# Variants of an antibody Fv against a DUF3006 domain-containing protein

The starting design was an antibody Fv modelled against a DUF3006 domain-containing protein from Eubacteriales, where it sat over a loop and the adjoining strands.

Target sequence: MNFTLHDDYIVIVTLPTDSKQIEMGIHQKNGSFATWEVADGNYQQTHYFSDRDSATEDLCSRTLDELRLKKQVQKKEQERGR

Starting design: VH: QVQLVQSGAEVKKPGSSVKVSCKASGGTLKYYTVSWVRQAPGQGLEYLGEVIVFFDVANYNKKFKGRVTITADKSTSTAYMELSSLRSEDTAVYYCARKASEPDLGLPFEEYWGQGTMVTVSS VL: DVVMTQSPLSLPVTLGQPASISCRSSQSLVDEIGNTALNWFQQRPGQSPRRLIYKASNRDSGVPDRFSGSGSGTDFTLKISRVEAEDVGVYYCMQDVSLINTFGQGTKLEIK

Predicted structure:
């Protein structure tokens, strides 16, 4: 299995949304975790964690926020087209 | 009890290669980083590089990049360090070490070192 | 590369007296989660290195409490409160903040 590297992190989870990917990495040296957003090859909004569970919660929360925003936008567009 | 056992001493000619093995008994290498450090006679410690066994990711000291290859075989719990294009300056004792994992991972936090392997490079 | 500088390089000590070894790094050793990635190693004559201190001040299991580590940022100290005969050897600091670790030159502790 081939893993993507970003900075000193190994990318272990990637969750896609329409506009961006939300990813979690584990640090090669100290074993800490980080989450970030990737859009068009740009990495943004990095959050750091000492434990996996906190990083996992953040990863899921950020992804869920993106999905909820998409649903709100889609609902408003359907109402306008009526 | 975890023990790292290294392969025996080697005498090599300049320009050749050496491959040192490091076998774990009483434990595994799978979830750990194995590092390699050398010590020339009467000198200090010098880091060669490491392999993160689970991910098969290796990092090398730039001083040795291109001459050092570090690998691991999960099925035999054995790590390897290969140094190519040997020079007399490469004469040293070579150590492997299994680095401690962080306590939050629930793995043993202890660090283990092999007994060392003397590599002598002479014409 | 992160450069690690130890002093003194030779440390003769009277049995039962304190000893202190200094280590300085060329850059901060604080990692991404706020830990200070500085380790101390002991190498007794003819033996493999042994980790004594990790994260600047934490003793490894089985290390006597006469060994203590302190410091922050770029300046670190290993102290032995009362030197015993078994403490003879070479002591190294090592940084673990970067992917490739680097060691200090070593401090040879001898009983005078």
């Amino acid at each position: 299995m081939n893993f993507t590297l970003h900075d000193d992190y190994i990318v272990i989870v990637t969750l896609p949304t329409d506009s961006k990917q939300i990813e979690m990495g584990i640090h090669q040296k100290n074993g800490s975790f980080a989450t970030w957003e990737v859009a068009d090859g740009n990495y943004q909004q990095t959050h750091y964690f000492s434990d996996r569970d906190s990083a996992t919660e953040d990863l899921c929360s950020r992804t869920l926020d993106e999905l909820r925003l998409k649903k709100q936008v889609q609902k408003k567009e359907q109402e306008r087209g009526r | 009890q975890v023990q790292l056992v290294q392969s025996g001493a080697e005498v090599k000619k300049p320009g050749s290669s050496v491959k040192v093995s490091c076998k774990a008994s009483g434990g595994t290498l799978k979830y750990y980083t194995v590092s390699w450090v050398r010590q020339a006679p009467g000198q200090g410690l010098e880091y060669l590089g490491e392999v993160i066994v689970f991910f098969d990711v290796a990092n090398y000291n730039k001083k040795f990049k291109g001459r050092v290859t570090i690998t691991a075989d999960k099925s035999t719990s054995t790590a390897y360090m290969e140094l190519s294009s040997l020079r007399s300056e490469d004469t040293a004792v070579y150590y492997c070490a299994r680095k401690a994992s962080e306590p939050d991972l629930g793995l043993p936090f202890e660090e283990y070192w092999g007994q060392g392997t003397m590599v002598t490079v002479s014409s | 590369d992160v450069v690690m500088t130890q002093s003194p390089l030779s440390l003769p000590v009277t049995l039962g007296q304190p000893a202190s070894i200094s280590c300085r790094s060329s850059q901060s050793l604080v990692d991404e989660i706020g830990n200070t990635a500085l380790n101390w190693f002991q190498q007794r004559p003819g033996q493999s290195p042994r980790r004594l201190i990790y994260k600047a001040s934490n003793r490894d299991s089985g290390v006597p409490d006469r060994f203590s580590g302190s410091g922050s940022g770029t300046d670190f100290t290993l102290k032995i409160s009362r030197v015993e005969a078994e403490d003879v050897g070479v002591y190294y600091c090592m940084q673990d903040v970067s992917l490739i670790n680097t060691f200090g030159q070593g401090t040879k502790l001898e009983i005078k």

All structures and binding outcomes described here were computed predictions, not measurements. Residues are numbered sequentially along each chain, not by an antibody convention, and binder residues are labelled VH or VL.

The target's Lys29 formed salt bridges with VH Glu50 and VL Asp96, lay near the like charge of VH Lys99, and shared a backbone hydrogen bond with VL Leu99. That leucine also rested against target Asp8 and Gln28, and the glutamine in turn met VH Ile52 and VH Asn59. To one side, VH Phe55 covered a hydrophobic patch; elsewhere, VL Glu32 and VL Ile33 extended the interface. Each trial altered the template, meaning the best design up to that point.

## Trial 1: VL D31G

VL Asp31 in CDR-L1, which only grazed target Asn30, was replaced by glycine. The mutant was expected to bind far less avidly than the template and was set aside. It could not be placed reliably on the target. Given how little the aspartate touched, its role may have been to hold CDR-L1 in shape.

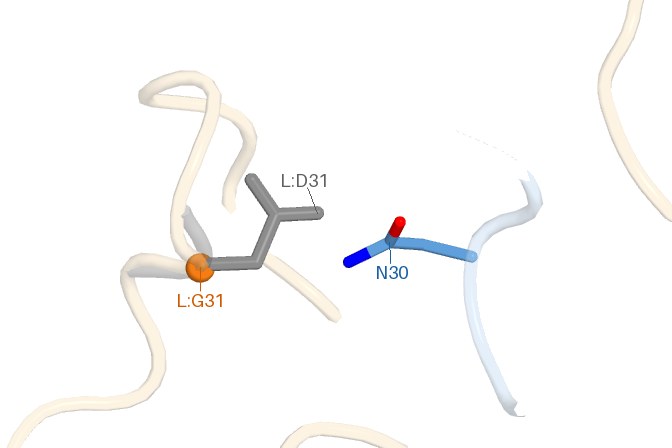
VL D31G laid onto the template's pose near target Asn30, with the old side chain gray, the new residue orange and target residues blue. Dashes in these pictures mark polar contacts in a single prediction; the text goes by what most predictions agree on, which may be fewer bonds.

## Trial 2: VL V30L

The adjacent VL Val30, which had no consistent contact with the target, became leucine. The variant was predicted to show binding on par with the template, and valine was retained. Leucine likewise found no partner, suggesting that this position could absorb a slightly larger aliphatic group.

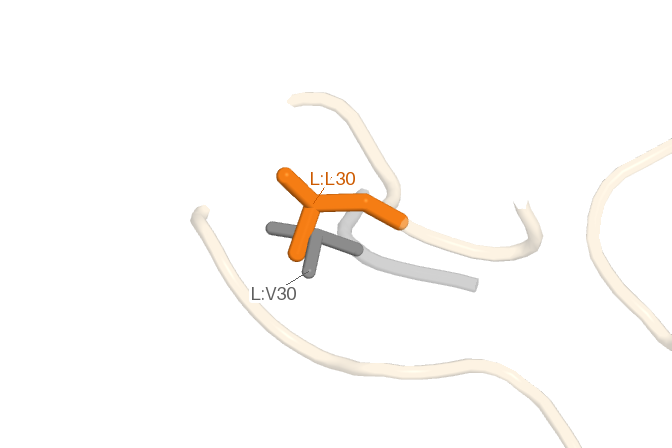
VL V30L, with no target residue close enough to be drawn.

## Trial 3: VL I33Q

Glutamine was substituted for VL Ile33, which lay against target Ser32 and Ser50. The variant's affinity was estimated to be far lower than the template's, so isoleucine stayed. No dependable binding geometry emerged. Although serines are polar, a compact nonpolar side chain probably fitted against them better than a flexible amide that is costly to desolvate.

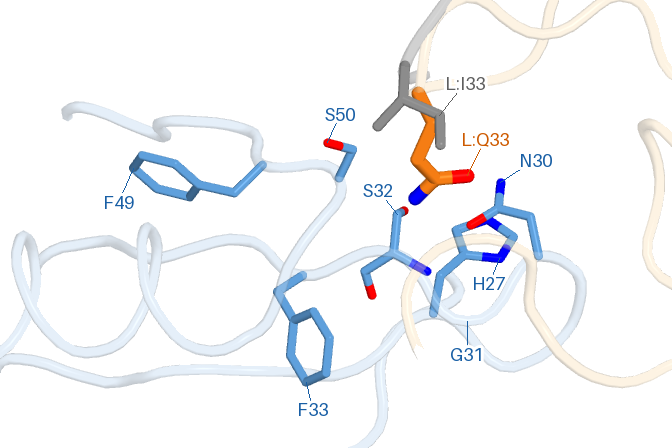
VL I33Q laid onto the template's pose, with target residues including Ser32, Phe33 and Ser50.

## Trial 4: VH N59Y

In CDR-H2, VH Asn59, a hydrogen-bonding partner of target Gln28, was changed to tyrosine. Against the target, the variant was predicted to perform far worse than the template, and it was dropped. Its position on the target was uncertain. The much larger ring may have both broken the hydrogen bond and crowded the site.

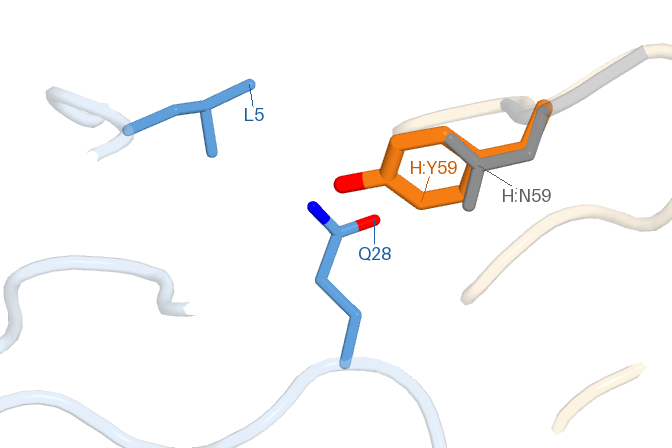
VH N59Y laid onto the template's pose beside target Leu5 and Gln28.

## Trial 5: VH V57E

VH Val57, in light contact with target Leu5, Ile10 and Gln28, was mutated to glutamate. By prediction, the mutant should bind far less avidly than the template, which was kept. No convincing complex was obtained. A carboxylate would plausibly be hard to accommodate beside two aliphatic target side chains.

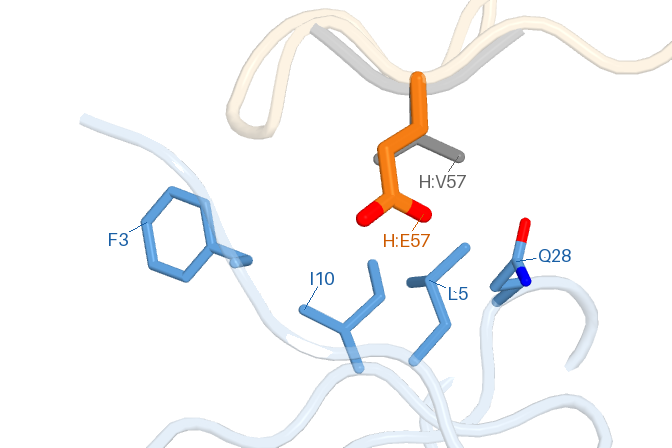
VH V57E laid onto the template's pose near target Phe3, Leu5, Ile10 and Gln28.

## Trial 6: VL D31L

Leucine took the place of VL Asp31, at its marginal contact with target Asn30. The variant was predicted to show weaker binding than the template and was not adopted. It too lacked a reliable placement, although the penalty was smaller than with glycine. Together, the two mutations suggested that a side chain helped here and that a short, polar one suited best.

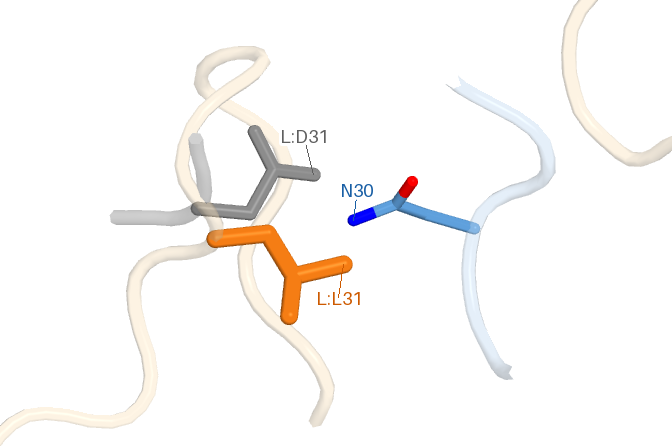
VL D31L beside target Asn30.

## Trial 7: VH E102F

In CDR-H3, VH Glu102, which scarcely reached target Asn30, became phenylalanine. Affinity was estimated to be far higher than that of the template, and this variant became the new template.

The ring settled against target Ile26 and Gly31. Elsewhere, VH Tyr47 gained a hydrogen bond to target Lys29, and VH Asp104 came to rest on target Phe33. The likely benefit was the exchange of a little-used charge for buried nonpolar surface, next to the patch already covered by VH Phe55.

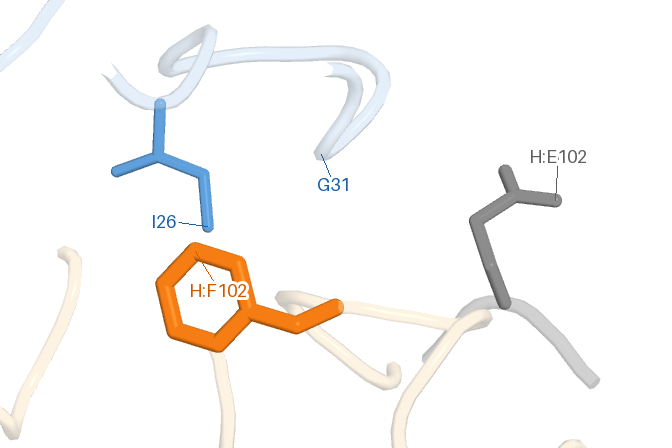
VH E102F with target Ile26 and Gly31, the earlier binder laid onto the variant's pose.

## Trial 8: VL E32G

Glycine replaced VL Glu32, which hydrogen-bonded to target His27 and Asn30 and leaned on Tyr48, but also lay near the negative charge of target Asp8. In the prediction, the variant performed worse than the template, so glutamate remained.

Glycine merely brushed target Asn30. VL Ile33 shifted its packing from target Ser50 to Asn30, and the recently gained contacts of VH Tyr47 and VH Asp104 disappeared. The glutamate's interactions apparently outweighed any repulsion.

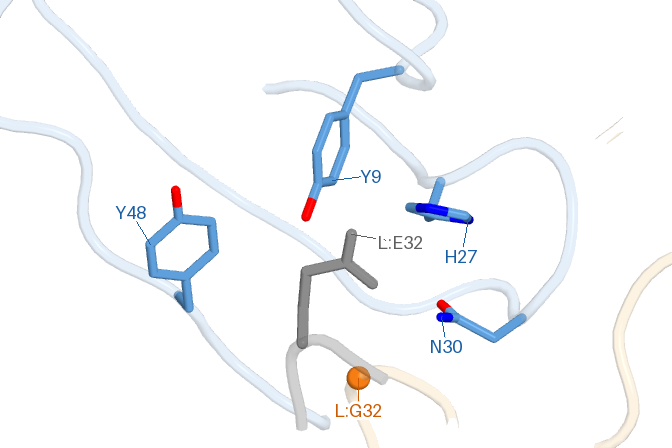
VL E32G with target Tyr9, His27, Asn30 and Tyr48.

## Trial 9: VL I100V

VL Ile100 in CDR-L3, which made no persistent target contact, was shortened to valine. The mutant was expected to bind much as the template did and was not carried forward. Valine made only glancing contact with target Lys29, and it probably preserved the local structure because it is also β-branched.

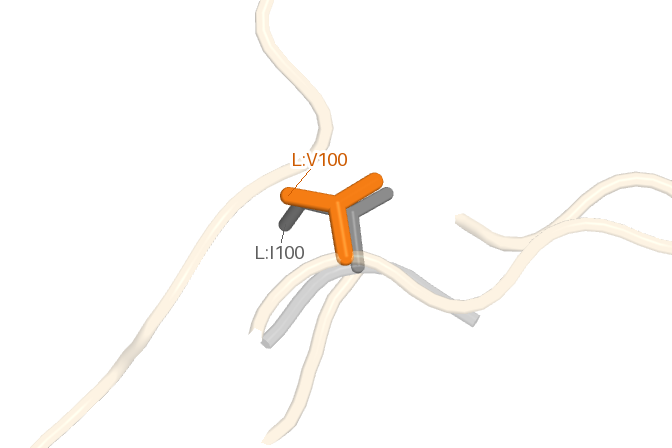
VL I100V, with no target residue near enough to be shown.

## Trial 10: VH D104F

VH Asp104, which rested on target Phe33 and hydrogen-bonded to the backbone of target Arg52, was changed to phenylalanine. Modelled binding was on par with that of the template, which stood unchanged. The ring contacted target Ile26 and Phe33, but the hydrogen bond was gone, so the added packing may simply have offset the polar loss.

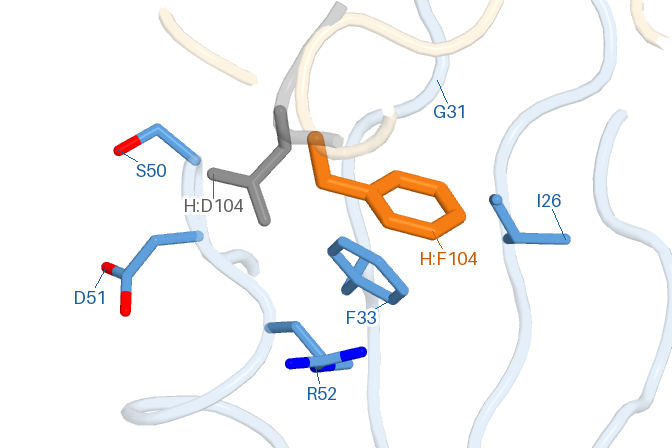
VH D104F with target residues including Ile26, Phe33 and Arg52.

## Trial 11: VL I100P

Proline was introduced at VL Ile100, still without a stable target partner. The variant's affinity was estimated to be far below the template's, and it was discarded.

Proline did not engage the target either. VH Tyr47 lost its hydrogen bond to target Lys29, VH Asp104 left target Phe33, and VL Glu32 no longer lay near target Asp8. Since valine had been tolerated, the likely cause was proline's constrained backbone distorting CDR-L3.

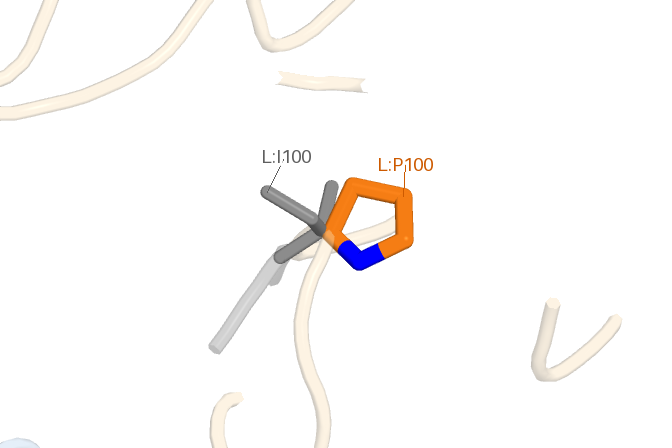
VL I100P, with no target residue within drawing range.

## Trial 12: VH S101V

VH Ser101, which just touched target Gly31, was mutated to valine. Against the target, the variant was computed to perform better than the template, and it took over that role.

The backbone of the valine hydrogen-bonded to that of target Gly31, while VH Tyr47 lost its bond to target Lys29. Valine favors extended conformations and may thus have aligned the main chain for this pairing.

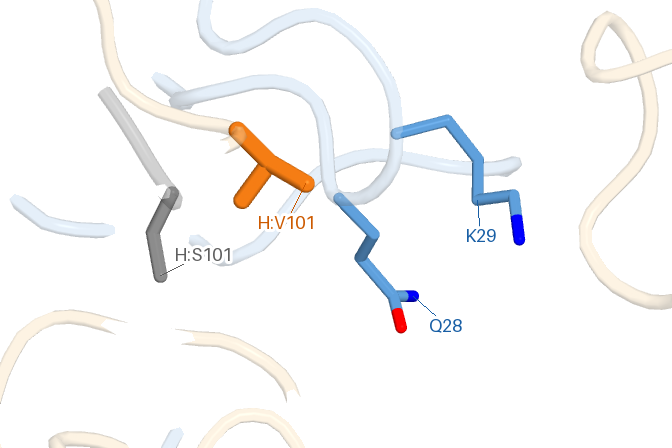
VH S101V with target Gln28 and Lys29.

## Trial 13: VL N101D

VL Asn101, in faint contact with target Lys29, became aspartate. The mutant was expected to bind more avidly than the template and was adopted in its place.

The aspartate formed a salt bridge with target Lys29 as VL Asp96 lost its own, and the apparently intermittent hydrogen bond from VH Asp104 to the backbone of target Arg52 reappeared. Because one bridge replaced another, the gain may have reflected a better-placed charge.

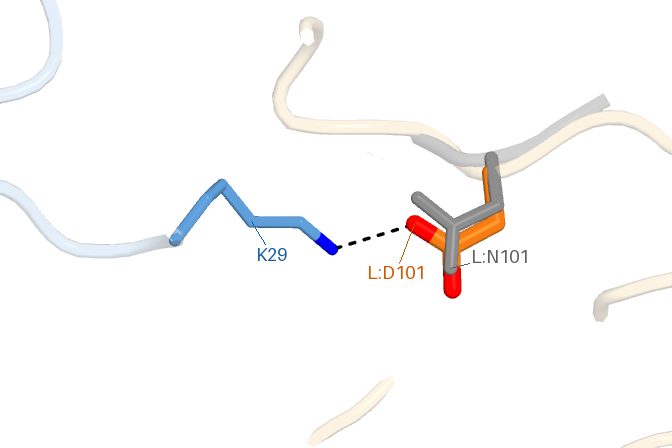
VL N101D beside target Lys29.

## Trial 14: VL L99G

Glycine was substituted for VL Leu99, which lay against target Asp8, Gln28 and Lys29 and made a backbone hydrogen bond to the lysine. The variant was predicted to bind more weakly than the template, so leucine was kept.

Glycine made backbone hydrogen bonds to target Asp8 and Lys29, but the packing vanished. Also lost were the packing of VH Glu50 on target Lys29, that of VH Val57 on target Ile10, and the bond from VH Asn59 to target Gln28. Leucine's bulk therefore seemed to brace the target loop against VH.

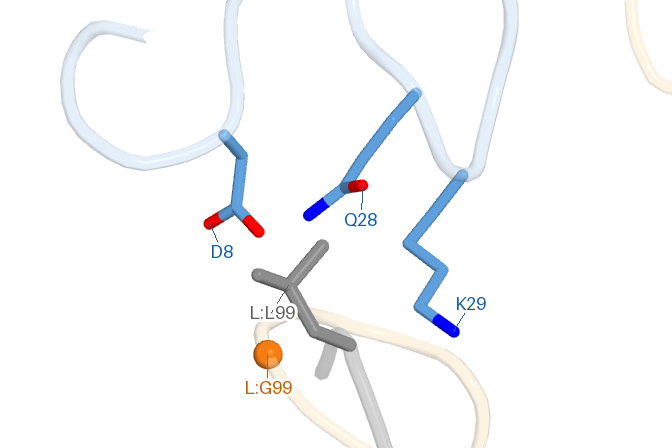
VL L99G with target Asp8, Gln28 and Lys29.

## Trial 15: VH F55Y

VH Phe55, seated on target Phe3, Ile10, Ile12 and Ile26, was replaced by tyrosine. In the modelling, the variant performed about as well as the template, and phenylalanine stayed.

Tyrosine covered the same residues, suggesting that the ring was what mattered. The hydrogen bonds from VH Asp104 to target Arg52 and from VL Leu99 to target Lys29 were lost; the contacts did not explain why this had no evident cost.

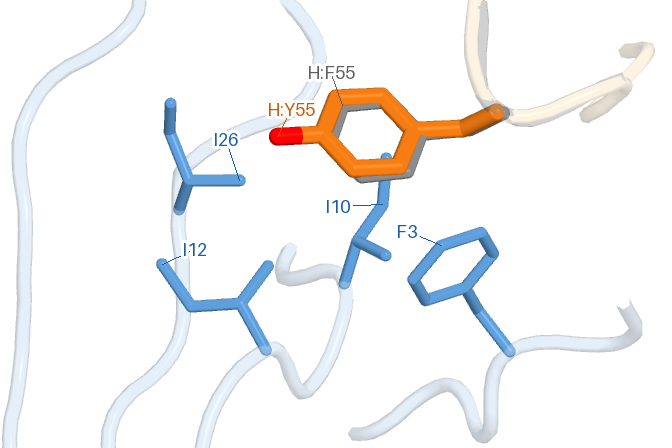
VH F55Y with target Phe3, Ile10, Ile12 and Ile26.

## The design carrying VH S101V, VH E102F and VL N101D

The best design combined these three mutations and was predicted, with a confidently modelled interface, to bind far better than the starting Fv.

Final design: VH: QVQLVQSGAEVKKPGSSVKVSCKASGGTLKYYTVSWVRQAPGQGLEYLGEVIVFFDVANYNKKFKGRVTITADKSTSTAYMELSSLRSEDTAVYYCARKAVFPDLGLPFEEYWGQGTMVTVSS VL: DVVMTQSPLSLPVTLGQPASISCRSSQSLVDEIGNTALNWFQQRPGQSPRRLIYKASNRDSGVPDRFSGSGSGTDFTLKISRVEAEDVGVYYCMQDVSLIDTFGQGTKLEIK

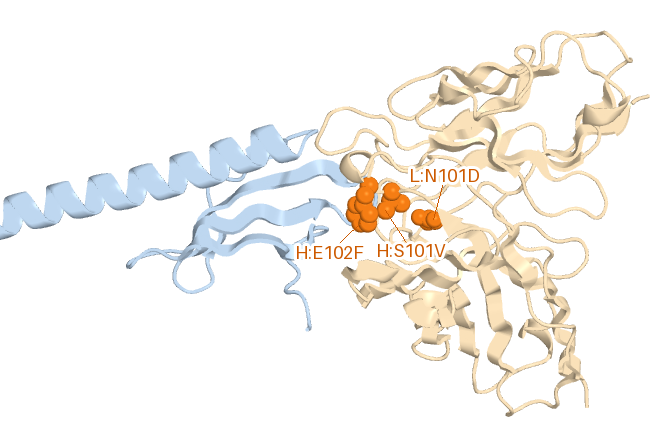
The final complex, with the target pale blue, the binder pale orange and the side chains that differ from the start as orange spheres.

The predictions favored nonpolar cover for the target's hydrophobic patch: aromatic rings at VH 55 and VH 102 around target Ile26, and valine at VH 57 beside target Leu5 and Ile10. They also favored close enclosure of the target loop, with carboxylates at VH 50 and VL 101 for its Lys29, and asparagine at VH 59 and leucine at VL 99 for its Gln28. Valine at VH 101 suited backbone pairing with target Gly31, while CDR-L1 did best with VL Asp31, Glu32 and Ile33.

Conservative changes at VL 30, VL 100 and VH 55 were tolerated, as was phenylalanine at VH 104. The predictions disfavored glutamate at VH 57 or VH 102, tyrosine at VH 59, leucine at VL 31, glutamine at VL 33, glycine at VL 31, 32 or 99, and proline at VL 100, even though some of these positions hardly touched the target.